Mutating a nanobody against glycine cleavage system H protein

Target, glycine cleavage system H protein: MNIPAELKYATTDEWVKVEGDVATIGITDYAQDSLSDVVFFEAIVSVGDTIKAKQQIATVESVKAAADINSPVSGEVIAINEALADSPELVNKDPYGTAWMIKVKMSNPSELDNLMDAAGYESYCSGREH

Starting nanobody, numbered sequentially along its chain: EVQLVESGGGLVQPGRSLTLSCAASGFISSMDLVGWYRQAPGKQRELVAAIIGRIEVLVDSVKGRFTISRDNAKNSIYLQMNSLRPEDTALYYCAAENFNRGSYNEYWGQGTQVTVSS

Structure prediction before any mutation:
């Protein structure tokens, strides 16, 4: 299970990469593995939208399940990875790279303090595996 | 396809300025993200500045000192670096990304070295 050290993690299995005041958001290797083959991605927000922490921003569907994808942070949506609509399997293949889902210009960076670091997320995932 | 070539790096004293240029072989106006990244020895490559749509992003360590710009007529991206510090020493890469036109594409230059030293 790959958990990059530089990211922050939500209990709903989203990762956050922070660069300046911009947060890039996707789902973790744990989440994509739990879903199995992803066959559908749809963003339910648009560039220019203001979103709040814990708001749903996308839906993914796999051969096994559907999942709501939430933003861990509040802010303005500044980019949506529309390539995932054509290539949803990137979520399985490269969850931390080309399968990022949205970029948000954060309005409240202190919300990052509510997220786990990699060690915390690893412990969290270990408690769920049986 | 887009090819990116950086120039303008060099050895400079702290407090001085440099302008980095990135010439593109294709239209950068169609790119969803254009920007500058840097990699110091032994460190991961990190974003310095980007233009995403109409939004300019600068990381905290360079705000107030660096400016990013794009000249679509010259098909070029610039990084103006003022008040340079030794910690700005790195290999600087120009990058462009397209993620709204079917497939995901990334384009990277080969890098230009900036060294800030007495």
């Amino acid at each position: 299970m790959n958990i990059p050290a530089e990211l922050k993690y939500a209990t709903t299995d989203e990762w956050v990469k922070v660069e300046g005041d911009v947060a890039t958001i996707g789902i973790t290797d744990y989440a994509q593995d739990s879903l199995s083959d992803v066959v559908f991605f749809e963003a339910i927000v648009s560039v220019g939208d203001t979103i709040k922490a814990k708001q749903q921003i996308a839906t993914v569907e796999s051969v096994k399940a559907a999942a709501d994808i939430n933003s861990p942070v509040s802010g303005e949506v500044i980019a949506i990875n529309e390539a995932l609509a054509d290539s949803p399997e990137l979520v399985n293949k490269d969850p931390y790279g080309t399968a990022w889902m949205i970029k948000v210009k954060m309005s409240n960076p202190s919300e990052l303090d509510n997220l786990m670091d990699a060690a915390g997320y690893e412990s969290y995932c270990s408690g769920r595996e049986h | 396809e887009v090819q990116l070539v950086e120039s303008g790096g060099g050895l400079v004293q702290p407090g001085r300025s440099l302008t980095l240029s990135c010439a593109a072989s294709g239209f950068i106006s169609s790119m969803d993200l254009v920007g500058w990244y840097r990699q110091a020895p032994g460190k991961q490559r990190e974003l310095v500045a980007a233009i995403i749509g109409r939004i300019e992003v600068l990381v905290d360590s360079v705000k107030g000192r660096f400016t990013i710009s794009r000249d679509n007529a010259k098909n070029s991206i610039y990084l103006q670096m003022n008040s340079l510090r030794p910690e700005d020493t790195a290999l600087y890469y120009c990058a462009a990304e397209n993620f709204n036109r079917g497939s995901y594409n990334e384009y990277w230059g080969q890098g230009t070295q900036v060294t800030v030293s007495s």

All structures and outcomes here were computed, and none was measured in an assay.

Trial 1. Leucine 33 to isoleucine was tried, and predicted binding dropped sharply from that of the starting design. In CDR1, the leucine had only grazed target Lys103, and the variant could not be placed confidently on the target. So light a contact did not explain the loss.

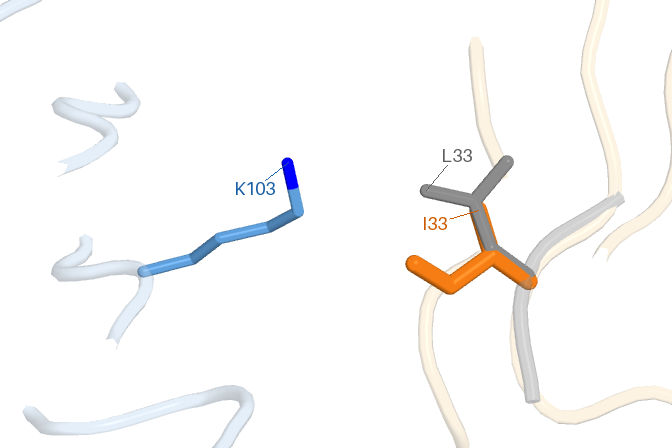
Leucine 33 to isoleucine is overlaid on the earlier pose, with the old side chain gray, the new one orange and target Lys103 blue. These views use one predicted model apiece and draw its polar contacts as dashes; the text follows the consensus of the predictions, so the two can differ.

Trial 2. Taken alone, glutamate 97 to tyrosine gave a variant predicted to bind far less tightly than the current lead, still the starting design. This CDR3 glutamate had just reached target Trp100. An aromatic ring might in principle have stacked there, but no reliable complex emerged.

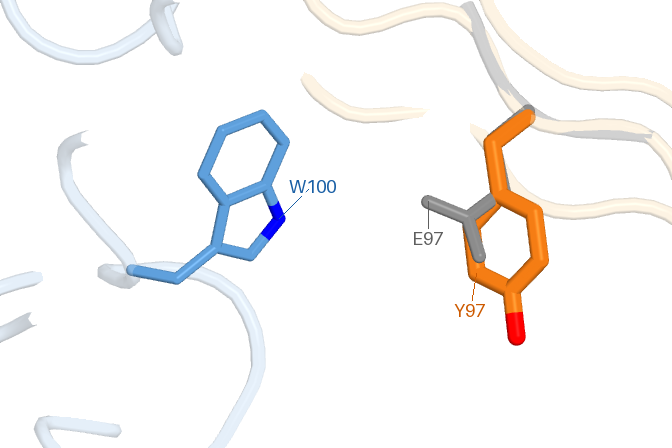
Glutamate 97 to tyrosine is overlaid on the earlier pose beside target Trp100.

Trial 3. Together, glycine 102 to histidine and serine 103 to valine lowered predicted affinity. Both CDR3 residues had brushed target Ala83, and the glycine also Asp86. The variant's placement was uncertain. Larger side chains may have strained the loop, although neither mutation could be blamed separately.

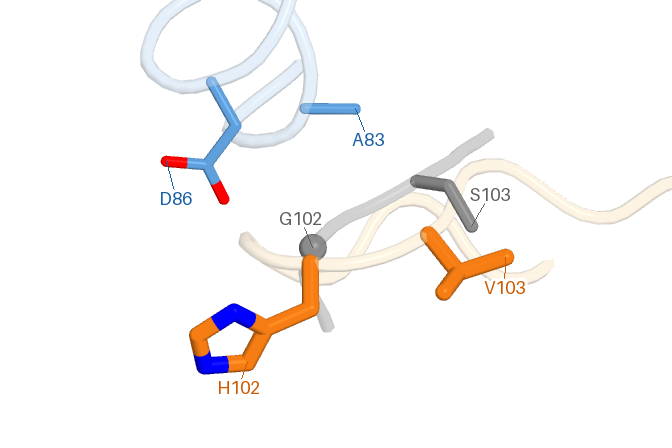
Glycine 102 to histidine and serine 103 to valine appear with target Ala83 and Asp86.

Trial 4. Leucine 58 to arginine and serine 103 to valine, applied to the current lead, yielded a much looser predicted binder. Leu58 in CDR2 had made only glancing contact with target Gly20, as had binder Ser103 with target Ala83. The pair added a charge and removed a hydroxyl, but without a dependable complex the cause remained open.

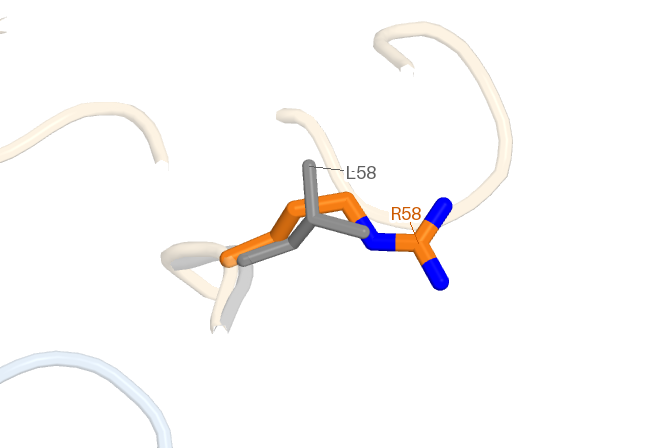
Leucine 58 to arginine is overlaid on the earlier pose, with no target residue near enough to draw.

Trial 5. Valine 59 to serine, phenylalanine 99 to histidine and asparagine 100 to methionine were tried together, and modelled binding fell steeply. Val59 in CDR2 had rested on target Gly20, and Asn100 in CDR3 had skimmed target Ile80 and Glu82. Binder Phe99 had lain against target Ala79, Asn81 and Trp100, with backbone hydrogen bonds to Glu82 and Ala83. No convincing complex remained. A more polar ring at that well-connected position was a plausible cause, though not an isolated one.

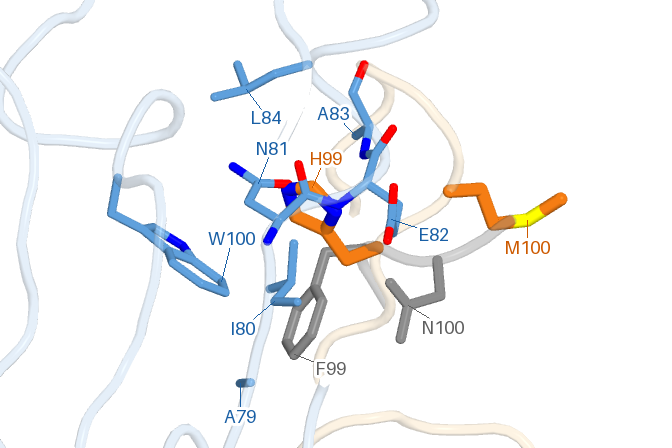
Phenylalanine 99 to histidine and asparagine 100 to methionine are overlaid on the earlier pose near target Ala79 through Leu84 and Trp100.

Trial 6. On its own, glutamate 97 to valine was predicted to weaken binding greatly. The glutamate's marginal contact with target Trp100 gave way to an uncertain placement. Since tyrosine had also fared badly, the glutamate's charge or polarity may have mattered in a way its contacts did not reveal.

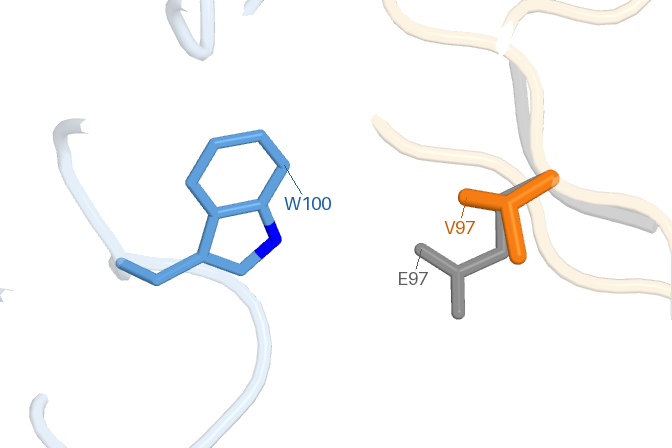
Glutamate 97 to valine is overlaid on the earlier pose next to target Trp100.

Trial 7. Leucine 58 to tyrosine with tyrosine 104 to glutamate greatly lowered computed affinity. Binder Leu58 had scarcely met target Gly20, whereas Tyr104 in CDR3 had nestled among target Asn81, Ala83, Thr98 and Trp100, hydrogen bonding to the last. The variant had no clear binding position. Exchanging that broad ring for a carboxylate probably cost packing, although the two mutations were not separated.

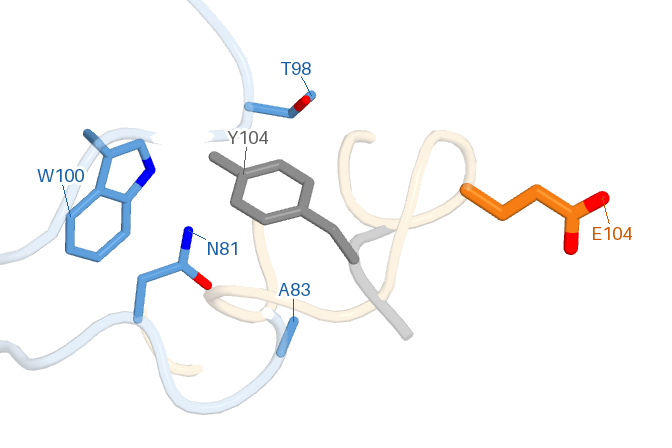
Tyrosine 104 to glutamate is overlaid on the earlier pose among target Asn81, Ala83, Thr98 and Trp100.

Trial 8. Asparagine 100 to isoleucine yielded a far looser binder in the prediction, with no trustworthy complex. The asparagine's faint contacts with target Ile80 and Glu82 did not account for this. A branched, nonpolar side chain may have disturbed the loop beside binder Phe99.

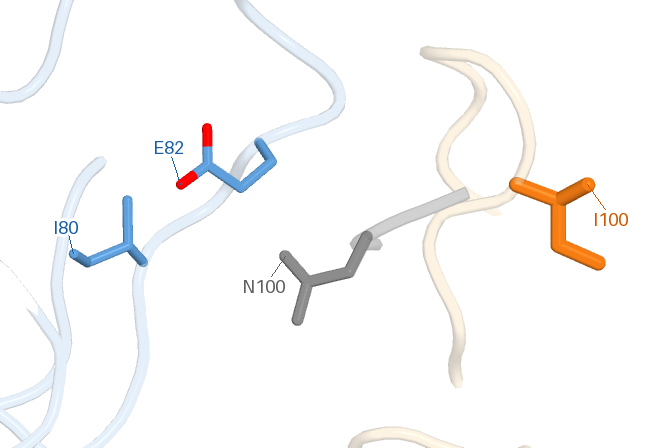
Asparagine 100 to isoleucine is overlaid on the earlier pose near target Ile80 and Glu82.

Trial 9. Phenylalanine 99 to valine was tried, and predicted binding dropped heavily, leaving the starting design as the current lead. The variant could not be positioned reliably. Valine remained hydrophobic but was probably too short to cover target Ala79, Asn81 and Trp100 as the ring had.

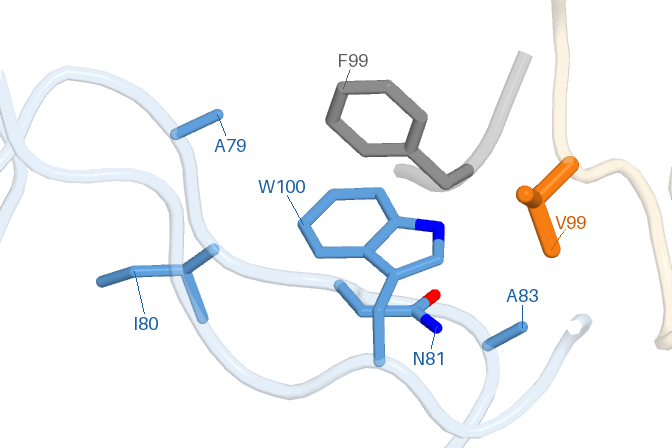
Phenylalanine 99 to valine appears with target Ala79, Ile80, Asn81, Ala83 and Trp100.

Trial 10. The variant with isoleucine 55 to tyrosine and glycine 102 to phenylalanine was predicted to bind more tightly and became the current lead. In CDR2, Tyr55 kept the isoleucine's contact with target Ile78 and added packing and a hydrogen bond to target Glu76, which also formed a salt bridge with binder Arg54. Binder Phe102 merely grazed target Asp86. The contacts pointed to tyrosine, whose ring and hydroxyl suited this mixed nonpolar and acidic patch, but the trial did not isolate it.

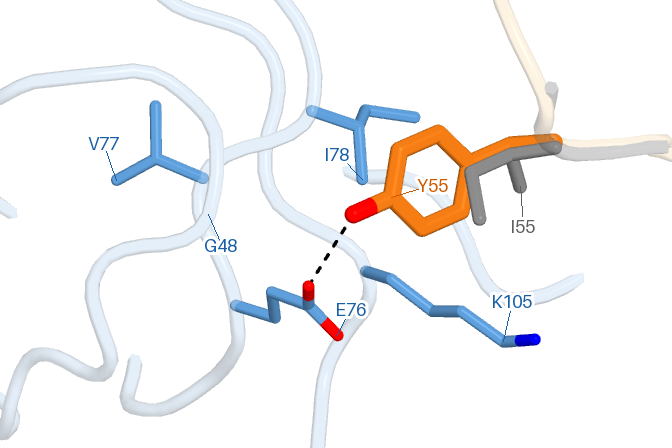
Isoleucine 55 to tyrosine appears with target residues including Glu76, Ile78 and Lys105.

Trial 11. Leucine 33 to isoleucine, arginine 54 to lysine and asparagine 105 to tyrosine raised predicted affinity, and all three were carried forward. Binder Ile33 now pressed against target Lys103, binder Lys54 gave up the salt bridge to target Glu76, and position 105 in CDR3 still made no lasting contact. Binder Ile52 and Arg101 gained packing against target Ile78 and Asp86, respectively, while binder Phe99 lost it against target Ala79. Because Ile33 alone had been harmful in trial 1, its effect apparently depended on the surrounding sequence.

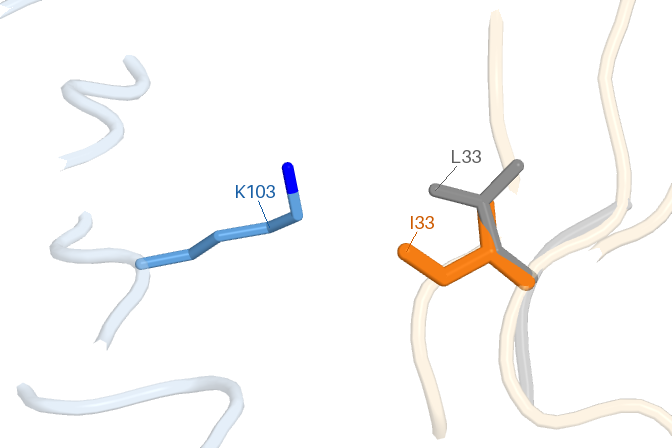
Leucine 33 to isoleucine appears beside target Lys103.

Trial 12. Tyrosine 55 to leucine, applied to the current lead, yielded a much weaker predicted binder. Leucine lay against target Ile78 and Lys105 but lost both the packing and the hydrogen bond with Glu76. Binder Phe99 lost its backbone bond to target Ala83, and a salt bridge from binder Lys63 to target Asp21 did not compensate. Hydrophobic contact alone seemed unable to replace the tyrosine, which was retained.

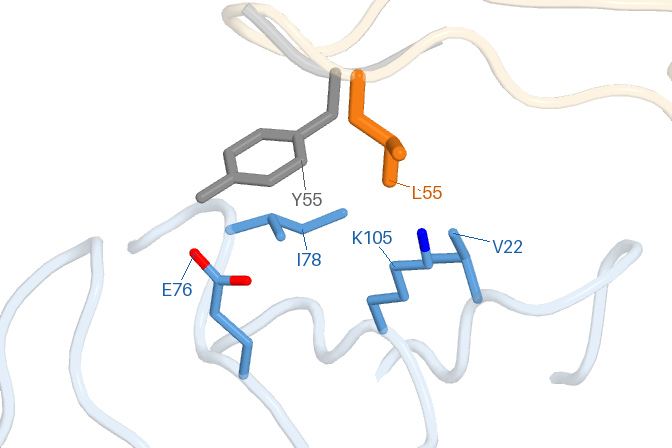
Tyrosine 55 to leucine appears with target Val22, Glu76, Ile78 and Lys105.

Trial 13. Isoleucine 33 to glutamine, glutamate 97 to tryptophan and phenylalanine 99 to serine were tried, and modelled binding fell sharply, with no credible complex. The isoleucine had leaned on target Lys103, the glutamate had brushed target Trp100, and the phenylalanine had covered target Ile80, Asn81 and Trp100. Binder positions 97 and 99 had each been sensitive alone, so several causes were possible.

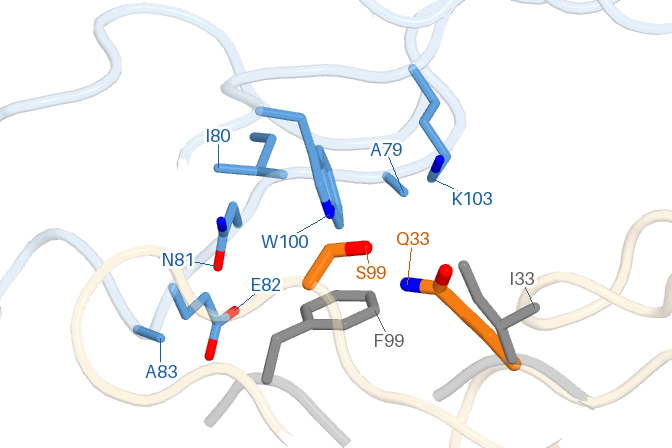
Phenylalanine 99 to serine and isoleucine 33 to glutamine are overlaid on the earlier pose near target Ala79 through Ala83, Trp100 and Lys103.

Trial 14. Taken together, isoleucine 33 to leucine, asparagine 100 to tyrosine and tyrosine 104 to proline were predicted to loosen binding greatly. Binder Leu33 no longer held target Lys103, and binder Tyr100 only skimmed target Glu82. Proline, lacking an aromatic ring and hydroxyl, kept none of the contacts with target Asn81, Ala83, Thr98 and Trp100. Binder Phe99 also lost its packing against target Asn81, suggesting a wider disturbance of CDR3.

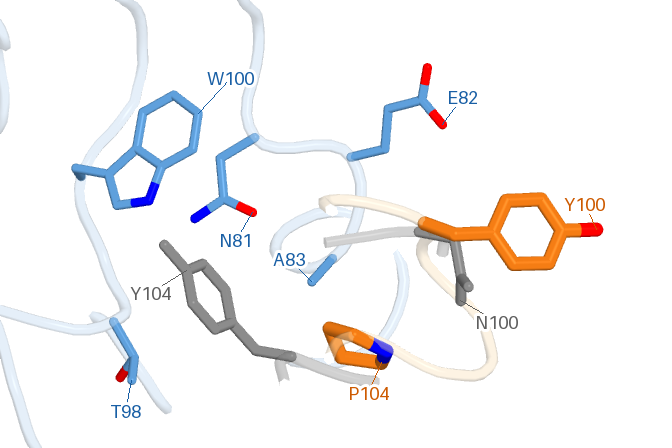
Tyrosine 104 to proline and asparagine 100 to tyrosine appear with target Asn81, Glu82, Ala83, Thr98 and Trp100.

Trial 15. Asparagine 100 to serine left predicted affinity about unchanged and was not kept. Serine preserved a light touch on target Glu82. Binder Phe99 regained target Ala79, while binder Arg101 lost its packing and salt bridge with target Asp86. Given the result with isoleucine, a small polar side chain appeared to suit this position.

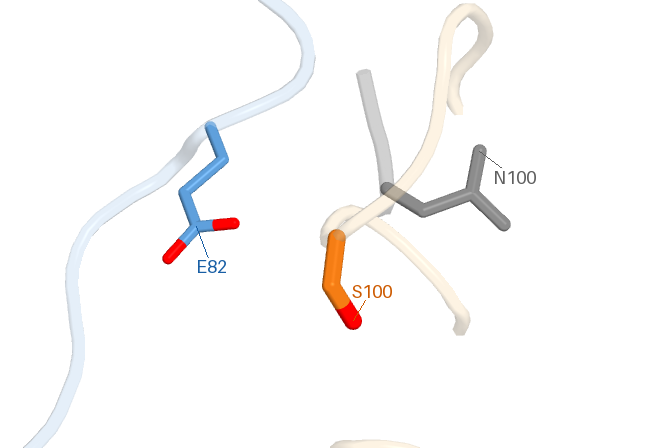
Asparagine 100 to serine appears beside target Glu82.

Trial 16. Valine 59 to alanine yielded a binder computed to be roughly equivalent, so the current lead stood. Valine had only brushed target Glu19 and Gly20 in this design, and alanine still reached Gly20. There was probably little packing to lose.

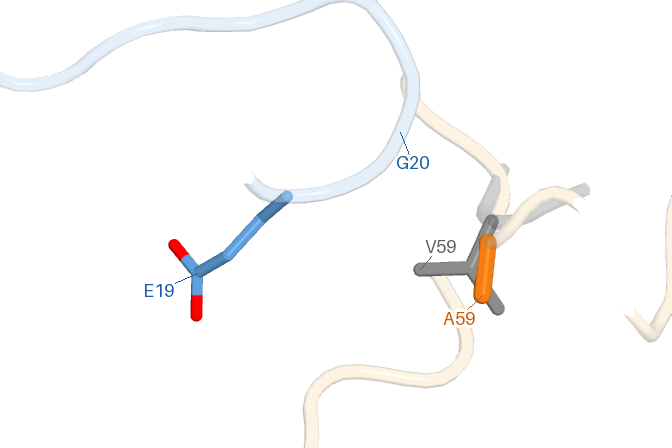
Valine 59 to alanine appears with target Glu19 and Gly20.

Trial 17. Phenylalanine 102 to glycine was tried, and predicted binding rose, making this the current lead. The ring had by then rested on target Asp86, whereas glycine lightly touched Ala83, Asp86 and Ser87. Binder Arg101 also lost its packing and salt bridge with target Asp86, so the contacts did not explain the gain. Glycine may have let the loop turn more easily, and the result suggested that Tyr55 had driven the improvement in trial 10.

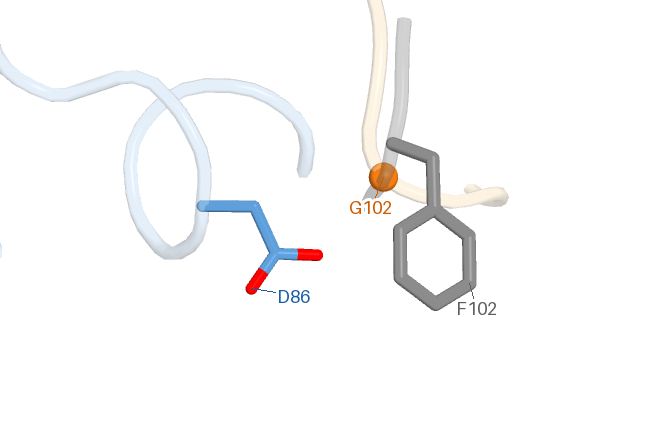
Phenylalanine 102 to glycine appears beside target Asp86.

Trial 18. The variant with valine 59 to isoleucine, phenylalanine 99 to proline and serine 103 to arginine was predicted to bind far less tightly and had no dependable placement. The valine had lain against target Glu19, and the serine had grazed target Ala83. Proline removed the aromatic ring from target Ile80, Asn81 and Trp100 and constrained a backbone that had bonded to Ala83, making it the likeliest, though unproven, cause.

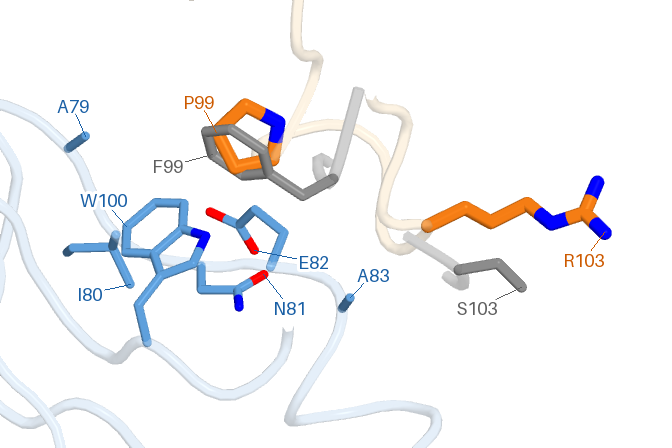
Phenylalanine 99 to proline and serine 103 to arginine appear with target Ala79 through Ala83 and Trp100.

The best design came from trial 17 and was predicted to bind far better than the start. It carried leucine 33 to isoleucine, arginine 54 to lysine, isoleucine 55 to tyrosine and asparagine 105 to tyrosine, and its interface was modelled with confidence.

Final nanobody: EVQLVESGGGLVQPGRSLTLSCAASGFISSMDIVGWYRQAPGKQRELVAAIIGKYEVLVDSVKGRFTISRDNAKNSIYLQMNSLRPEDTALYYCAAENFNRGSYYEYWGQGTQVTVSS

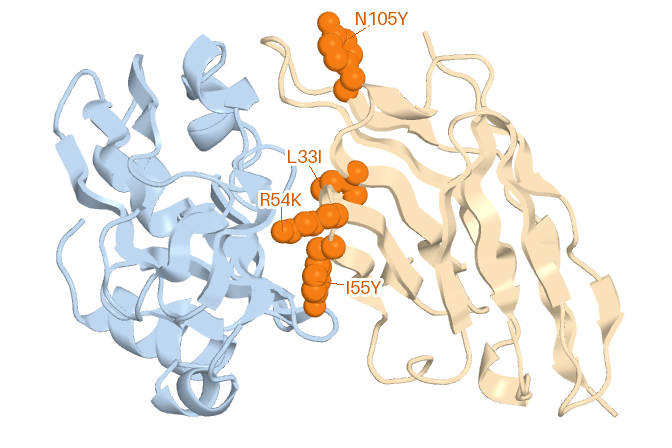
The final complex shows the target in pale blue and the binder in pale orange, with side chains that differ from the start as orange spheres.

Against this target, the predictions favored three aromatic anchors on the binder. Phe99 covered target Ile80, Asn81 and Trp100, with a backbone bond to Ala83. Tyr104 sat among target Asn81, Ala83, Thr98 and Trp100 and hydrogen bonded to the tryptophan. Tyr55 lay on target Ile78, although its earlier bond to Glu76 was not among the final contacts. Aliphatic binder residues completed the interface: Ile33 on target Lys103, framework Leu47 and CDR2 Val59 on target Glu19, Ile52 on target Ile78, and Val57 on target Val22.

Within the binder's CDR3, the predictions also favored glutamate at 97, a small polar residue at 100 and glycine at 102, despite their slight contacts. They argued against replacing any aromatic anchor or placing bulky or hydrophobic side chains at those three loop positions.